The target is 2-amino-4-hydroxy-6-hydroxymethyldihydropteridine pyrophosphokinase from a Flavobacteriales bacterium.

Target sequence: MHDVFLQLGSNIGDRKKYLDEAVSLITFELGLINNISKVYESTPWGVEGQQKYLNQILQINYKFEPLDLLKSILDIESRMGRKRIEKWGERVIDIDIIFFSNYIIENVDLCIPHRHMHQRNFVLVPLNDIASDYIHPKYKITVKELLYNCKDIESVYEYEL

Starting minibinder sequence: MESAREEFERYYERLKEMIKEFAGSFSPEVREAIEAAAEALKEGYPEGDSKKIRRYIKRLRASMKSAKNFQAYLIYQMFMRLFEVLLEEEEQ

Computed backbone of the complex, before any changes:
């Protein structure tokens, strides 16, 4: 069993409902969810006219390999988008792999840990909720230290229901 | 390609496993509400009374809100997904 951290994001439509639906699909199809962060709202930096993102981190136990997980994630994202809209390609949920155990994978199709996580408050704030002492396998420091060192100016606030 | 019936059956078995896994996280009253909702959902599929199922799920939400833990949140989201699958079956 692998210890895996996923980021959920939504910035279109009923964002909280899409996060909840993604949580249910992940629970049914991928693995046991061991922990879940609070939901946080962030403003996309440099992208005007877009609705603010809701972001959440899940910690799951997963029994297969990183490429299997990527395929399953893409399938879930596709099914959620296809069901909701007539427009081709519109995506209501983003699911990203943040950590996959202590793996370091850096290729064109898959980057684990997530390539830019250490530079993004919208990743680090919710991740710190549930994994503050978790050690980044490449940078060898904790999530708490990554958050303290982060130069991102994006404001991230706990989302009230 | 999996049918809605096959998806419902697969998800329902998973839900039963999770209810058993989390049984220790809930009071007897909450566990009874969960089991009653699960039974209503199974009995209602595929031609169930959606109003009855909605009523059980609403009562479940109220009971689980007092529990205020993430196991309650997960179980509730699983019920909502199964109910959605059942509604898709009724539309076809």
């Amino acid at each position: 069993m692998h210890d895996v951290f996923l980021q959920l994001g939504s910035n279109i439509g009923d964002r909280k409902k899409y996060l909840d639906e993604a949580v249910s699909l992940i629970t049914f199809e991928l693995g046991l969810i061991n922990n879940i962060s609070k939901v946080y709202e962030s403003t996309p930096w440099g992208v005007e006219g877009q609705q603010k993102y809701l972001n959440q981190i899940l910690q799951i136990n997963y029994k297969f390999e990183p490429l299997d997980l990527l395929k399953s994630i893409l399938d879930i994202e596709s099914r959620m988008g296809r069901k909701r809209i007539e427009k081709w390609g519109e995506r209501v949920i983003d699911i990203d792999i943040i950590f996959f155990s202590n793996y370091i994978i850096e290729n064109v199709d898959l980057c684990i840990p997530h390539r830019h996580m250490h530079q993004r408050n919208f990743v680090l704030v919710p991740l710190n909720d549930i994994a503050s002492d978790y050690i980044h396998p490449k940078y060898k420091i904790t999530v708490k230290e990554l958050l303290y060192n982060c130069k991102d100016i994006e404001s991230v606030y706990e989302y009230e229901l | 390609m999996e049918s809605a019936r096959e998806e419902f059956e697969r998800y329902y078995e998973r839900l039963k496993e999770m209810i058993k896994e989390f049984a220790g996280s809930f009071s007897p009253e909450v566990r009874e509400a969960i089991e009653a909702a699960a039974e209503a959902l199974k009995e209602g599929y595929p031609e169930g009374d959606s109003k009855k199922i909605r009523r059980y799920i609403k009562r479940l939400r109220a009971s689980m809100k007092s529990a205020k833990n993430f196991q309650a949140y997960l179980i509730y989201q699983m019920f909502m997904r199964l109910f959605e699958v059942l509604l898709e079956e009724e539309e076809q």

All structures and effects described here are computed predictions, not measurements, and real binding may differ.

## Design 1: Tyr11→Leu

Tyr11, in the binder's first helix, lies against target Phe28 and Glu29 and hydrogen-bonds to the latter. Leucine likely makes the binder much looser than its parent, the starting design. The complex is no longer reliably modelled, perhaps because leucine offers neither the ring nor the hydroxyl.

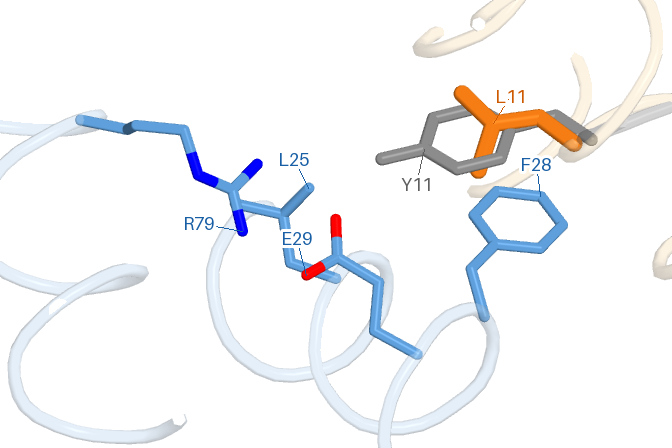
Tyr11→Leu near target Phe28 and Glu29, with the old side chain gray, the new one orange and target residues blue. Dashes in these pictures mark polar contacts in a single prediction; only those that persist from model to model count as bonds in the text.

## Design 2: Phe70→Asn

Phe70, in the fourth helix, covers target Ile33, Asn34 and Ile36, where a loop enters a strand. Asparagine makes the predicted interaction far weaker. No dependable docking emerges; a small polar amide is probably a poor cover for this partly hydrophobic patch.

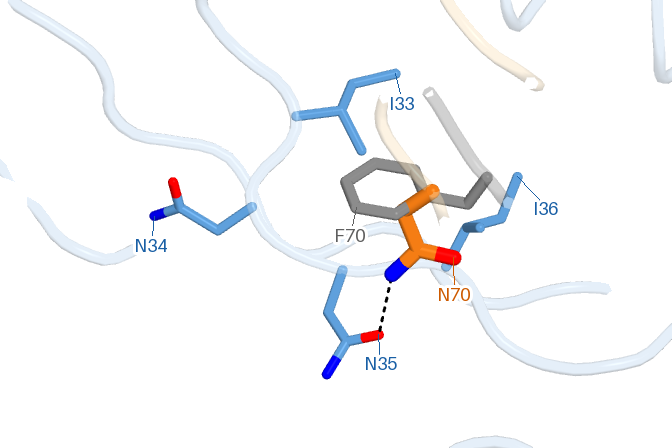
Phe70→Asn beside target Ile33, Asn34, Asn35 and Ile36.

## Design 3: Gln77→His

Gln77, also in the fourth helix, rests against Asp20 on a target helix. With histidine, the modelled interface is much worse than the parent's. The binder's placement becomes uncertain, and the rigid ring may fit badly where a flexible chain could adapt.

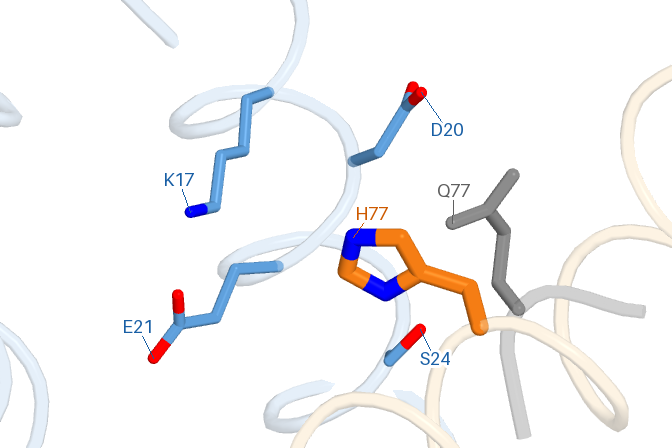
Gln77→His near target Asp20, Glu21 and Ser24.

## Design 4: Tyr73→Met

Binder Tyr73 touches target Asp20, Val23 and Ile36, hydrogen-bonding to the aspartate. Methionine here is expected to weaken binding greatly. There is no trustworthy complex to inspect, but losing the flat ring and its hydroxyl is a plausible cause.

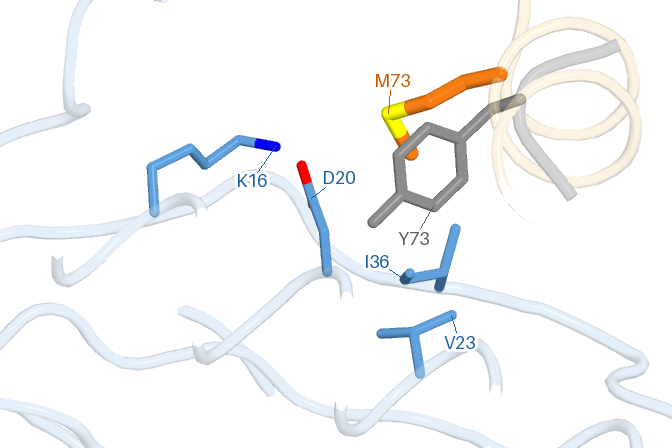
Tyr73→Met near target Asp20, Val23 and Ile36.

## Design 5: Met18→Leu

Met18 reaches from the first helix to Leu32 in the target loop. The leucine variant may well bind far less tightly than the parent. Its position on the target is unresolved. Both residues are hydrophobic, so methionine's reach and flexibility may be what matters.

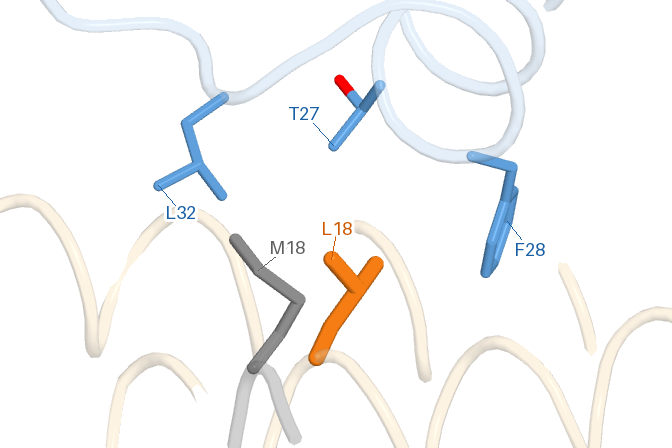
Met18→Leu near target Thr27, Phe28 and Leu32.

## Design 6: Phe22→Trp

Phe22, a turn further along, only grazes target Leu32. Tryptophan likely gives a much looser binder, with no convincing bound arrangement. So slight a contact does not explain this, although the larger ring might disturb the binder's own packing.

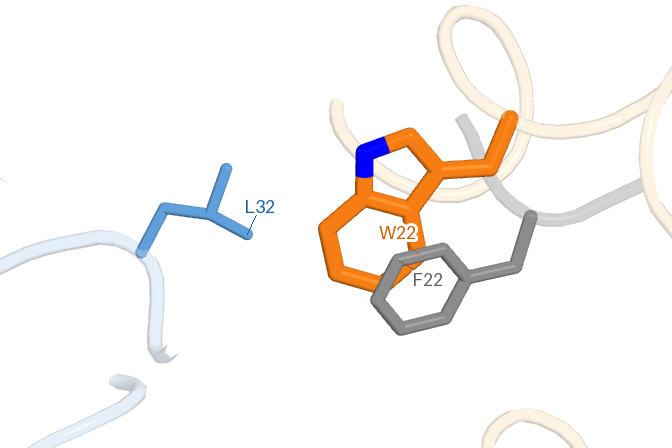
Phe22→Trp near target Leu32, with the variant superimposed on the parent's pose.

## Design 7: Glu88→Gln

Glu88, late in the fourth helix, forms a salt bridge with target Lys83. Glutamine leaves the predicted interaction about as strong as before, and the parent is kept.

Gln88 finds no lasting partner. Elsewhere, binder Met18 meets target Thr27, binder Glu21 meets target Leu32, and two close approaches between acidic residues disappear. Either the salt bridge is worth little or these shifts offset its loss.

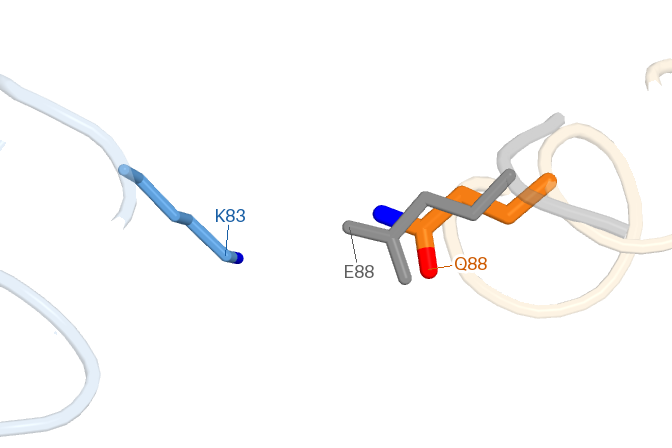
Glu88→Gln beside target Lys83.

## Design 8: Arg14→Met

Arg14, in the first helix, lies along target Phe28 and hydrogen-bonds to the backbone of Thr27. With methionine, the computed interface is far poorer and the docking unreliable. Methionine keeps a long flexible chain, which suggests that the guanidinium group matters.

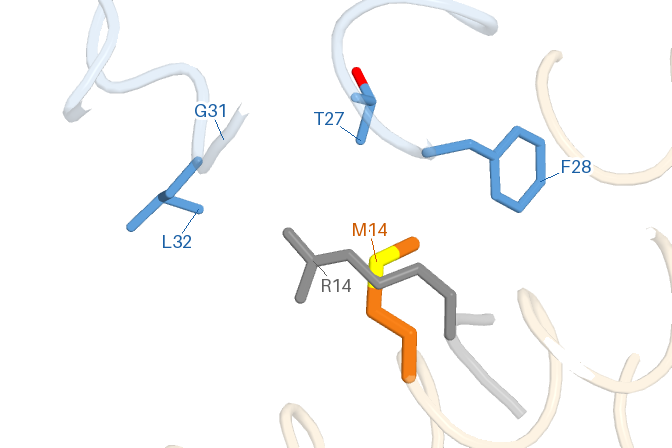
Arg14→Met near target Thr27 and Phe28, with the variant overlaid on the parent's pose.

## Design 9: Leu82→Tyr

Leu82 contacts target Phe28 from the fourth helix. Tyrosine is predicted to weaken binding sharply, leaving no well-defined complex. Binder residues 11, 14, 78 and 81 also gather around Phe28, so there may be no room for a larger side chain.

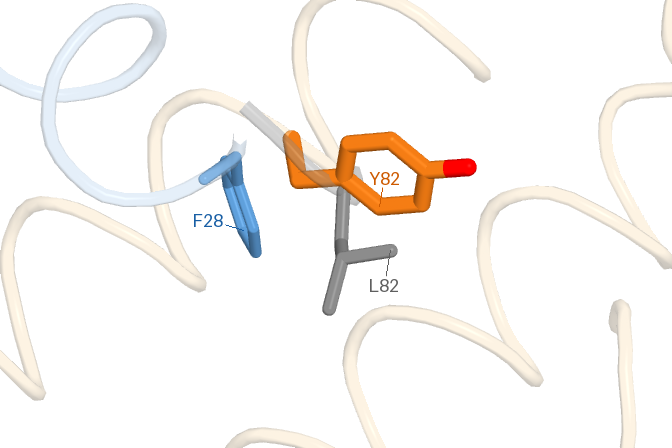
Leu82→Tyr beside target Phe28, with the variant placed in the parent's pose.

## Design 10: Leu74→Thr

Binder Leu74 sits against Ile33 in the target loop. The threonine variant may well hold the target much less tightly, and it has no secure placement. Threonine is shorter, more polar and less comfortable in a helix, and any of these could spoil the hydrophobic contact.

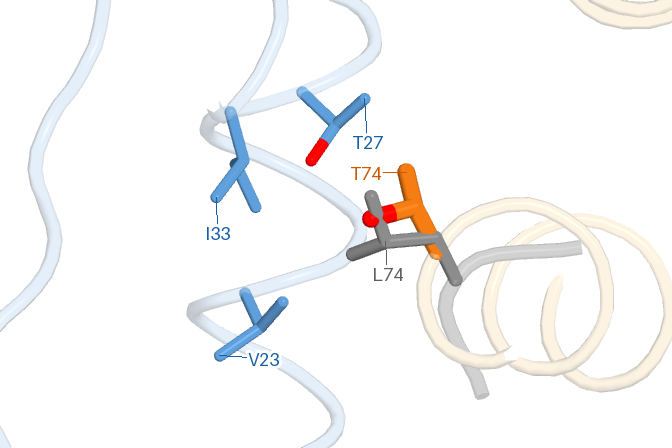
Leu74→Thr near target Val23, Thr27 and Ile33.

## Design 11: Arg81→Glu

Binder Arg81 lies across target Ser24, Leu25 and Phe28, forming a salt bridge with target Glu21 but also approaching the positive Lys83. Glutamate likely loosens binding greatly. No credible complex results, presumably because the carboxylate repels Glu21 and the shorter chain covers less hydrophobic surface.

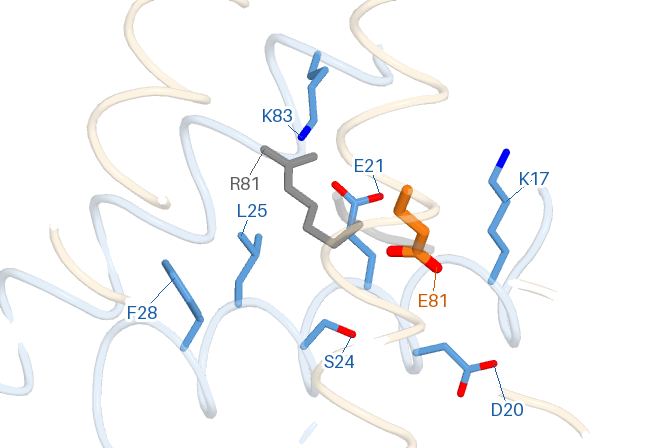
Arg81→Glu near target Glu21, Ser24, Leu25, Phe28 and Lys83.

## Design 12: Arg14→Phe

This change puts a ring where binder Arg14 meets target Phe28 and the Thr27 backbone. The predicted interaction is far weaker, and the binding mode is uncertain. With both methionine and phenylalanine faring badly, hydrophobic contact alone seems unable to replace arginine's charge and hydrogen bonding.

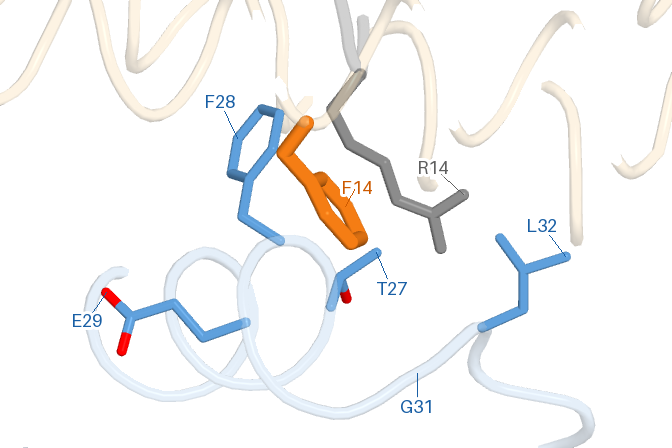
Arg14→Phe near target Thr27, Phe28 and Glu29.

## Design 13: Arg10→Tyr

Arg10, in the first helix, just brushes target Glu29. With tyrosine, the modelled interface is much worse and the binder has no settled position. That faint contact explains little, though the positive charge may help beside this acidic residue.

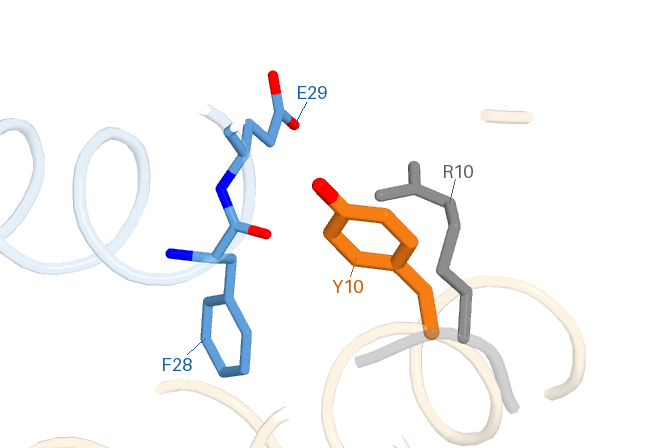
Arg10→Tyr near target Phe28 and Glu29, with the variant superimposed on the parent's pose.

## Design 14: Arg81→Tyr

Here tyrosine replaces the arginine that pairs with target Glu21 and spans Ser24, Leu25 and Phe28. The change is predicted to strengthen binding, and this design becomes the parent.

Tyr81 contacts all four residues, giving up the salt bridge but also the repulsion from target Lys83. Binder Tyr11 gains a hydrogen bond to target Arg79, Met18 reaches target Thr27, and Gln77 gains a backbone hydrogen bond with target Ser24. A broad neutral ring probably suits this hydrophobic patch, flanked by opposite charges, better than either arginine or glutamate.

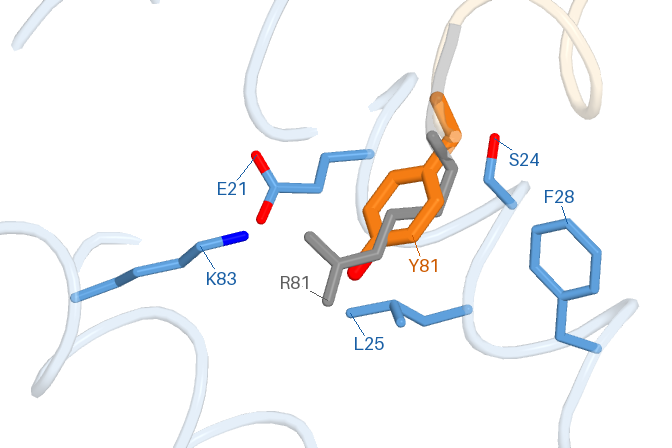
Arg81→Tyr against target Glu21, Ser24, Leu25 and Phe28, with Lys83 nearby.

## Design 15: Tyr81→Val

Valine now replaces the binder tyrosine spanning target Glu21, Ser24, Leu25 and Phe28. This variant may well bind far less tightly than the new parent, and it cannot be docked with any certainty. Being neutral and hydrophobic is apparently not enough; valine is probably too short to cover the patch.

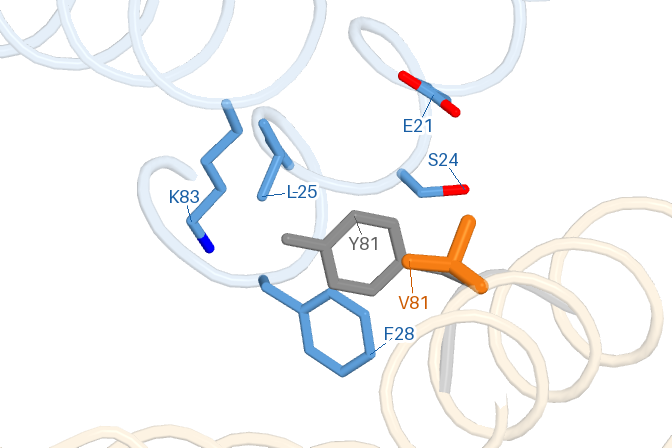
Tyr81→Val near target Glu21, Ser24, Leu25 and Phe28.

## Design 16: Phe70→Leu

In the current parent, binder Phe70 touches target Ile33, Asn34, Asn35 and Ile36. Leucine likely makes a tighter binder, and it is carried forward with Tyr81.

Leu70 keeps only the two asparagine contacts, but neighboring Gln71 now hydrogen-bonds to the backbone of target Ile33. The smaller side chain may let the helix settle against the loop. Since similarly sized asparagine fared badly, leucine's hydrophobicity or helix preference probably matters too.

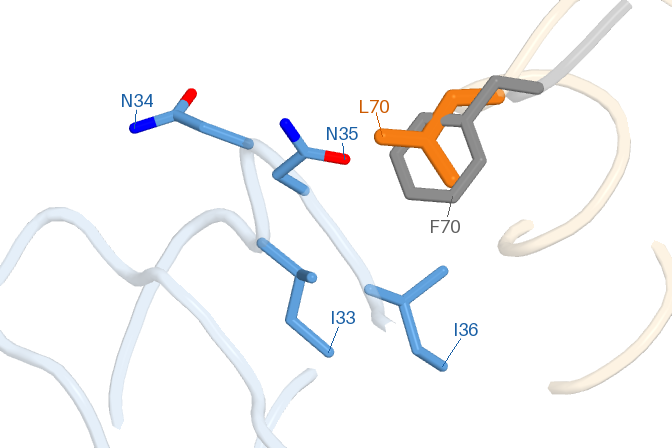
Phe70→Leu beside target Ile33, Asn34, Asn35 and Ile36.

## Design 17: Gln77→Leu

Binder Gln77 now touches target Asp20 and shares a backbone hydrogen bond with Ser24. Leucine makes the predicted interaction stronger, and joins Leu70 and Tyr81 in the parent.

Leu77 preserves both contacts and adds target Val23, while binder Leu70 picks up target Ile36. Despite the nearby aspartate, this site seems to reward an aliphatic side chain that reaches Val23, something histidine's polar ring would imitate poorly.

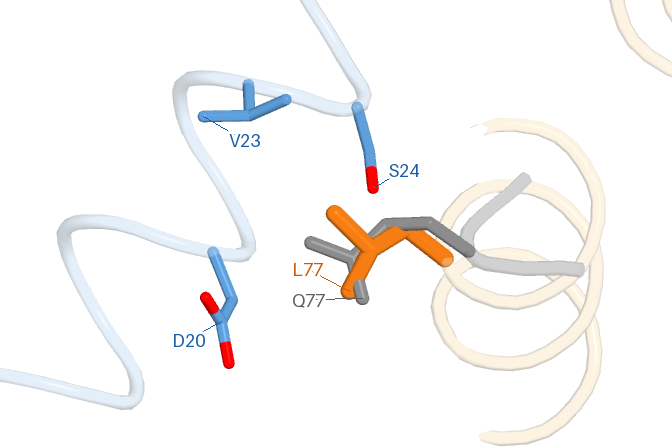
Gln77→Leu against target Asp20, Val23 and Ser24.

## Design 18: Glu7→Trp

Glu7, early in the first helix, sits near the like-charged target Glu29 and, in this parent, forms a salt bridge with target Arg79. With tryptophan, the computed interface is worse, so glutamate stays.

Trp7 makes no persistent target contact, and binder Arg10 loses the salt bridge it has by now formed with Glu29. The two lost ion pairs probably outweigh any relief from repulsion.

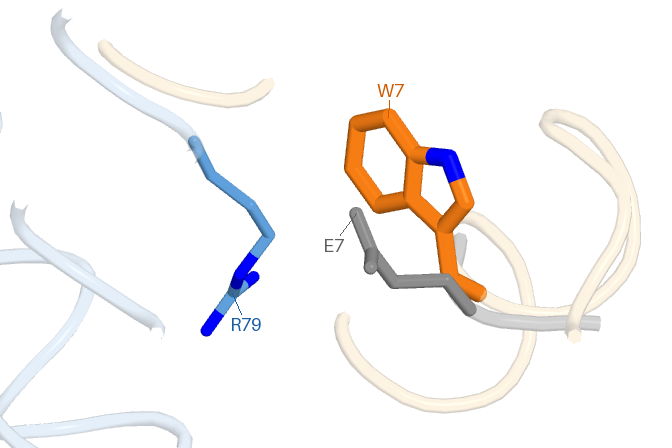
Glu7→Trp beside target Arg79.

## What the target wants

The best design is design 17, carrying Phe70→Leu/Gln77→Leu/Arg81→Tyr. It is predicted to bind far better than the starting design, with a confidently modelled interface.

Final sequence: MESAREEFERYYERLKEMIKEFAGSFSPEVREAIEAAAEALKEGYPEGDSKKIRRYIKRLRASMKSAKNLQAYLIYLMFMYLFEVLLEEEEQ

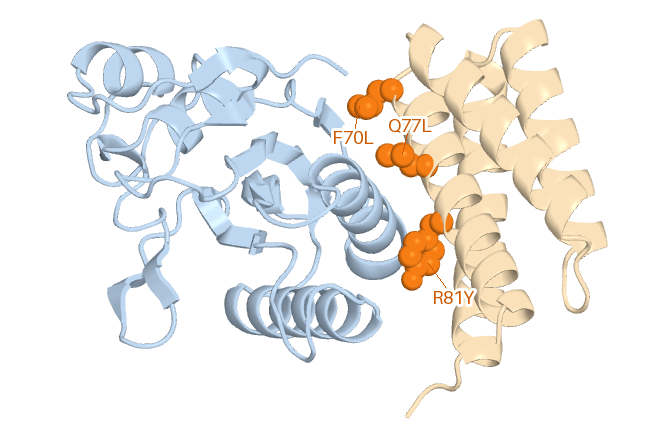
The final complex, with the target pale blue, the binder pale orange and the side chains changed from the start as orange spheres.

The predictions favor a largely hydrophobic fourth helix laid along the target helix and adjoining loop. Binder position 81 wants a broad neutral ring over target Leu25 and Phe28, position 77 a leucine reaching Val23, and position 70 a leucine beside Asn34 to Ile36. Leu74 and Gln71 engage target Ile33, while Met78 and Leu82 help enclose Phe28. Tyr73 seems worth keeping, although it is not among the final contacts.

From the binder's first helix, the models favor Tyr11 and Arg14 against target Phe28, Met18 against Thr27 and Phe22 against Leu32. Complementary charges border this core, with binder Glu7 paired to target Arg79 and binder Arg10 to target Glu29, while Tyr11 hydrogen-bonds to both partners. The charge on binder Glu88 appears dispensable.

The predictions argue against small polar residues at binder positions 70 and 74, histidine at 77, and an acidic or short side chain at 81. They also disfavor bulkier residues at 22 and 82, leucine at 11 or 18, and trading the charges at 7, 10 and 14 for hydrophobic or aromatic side chains.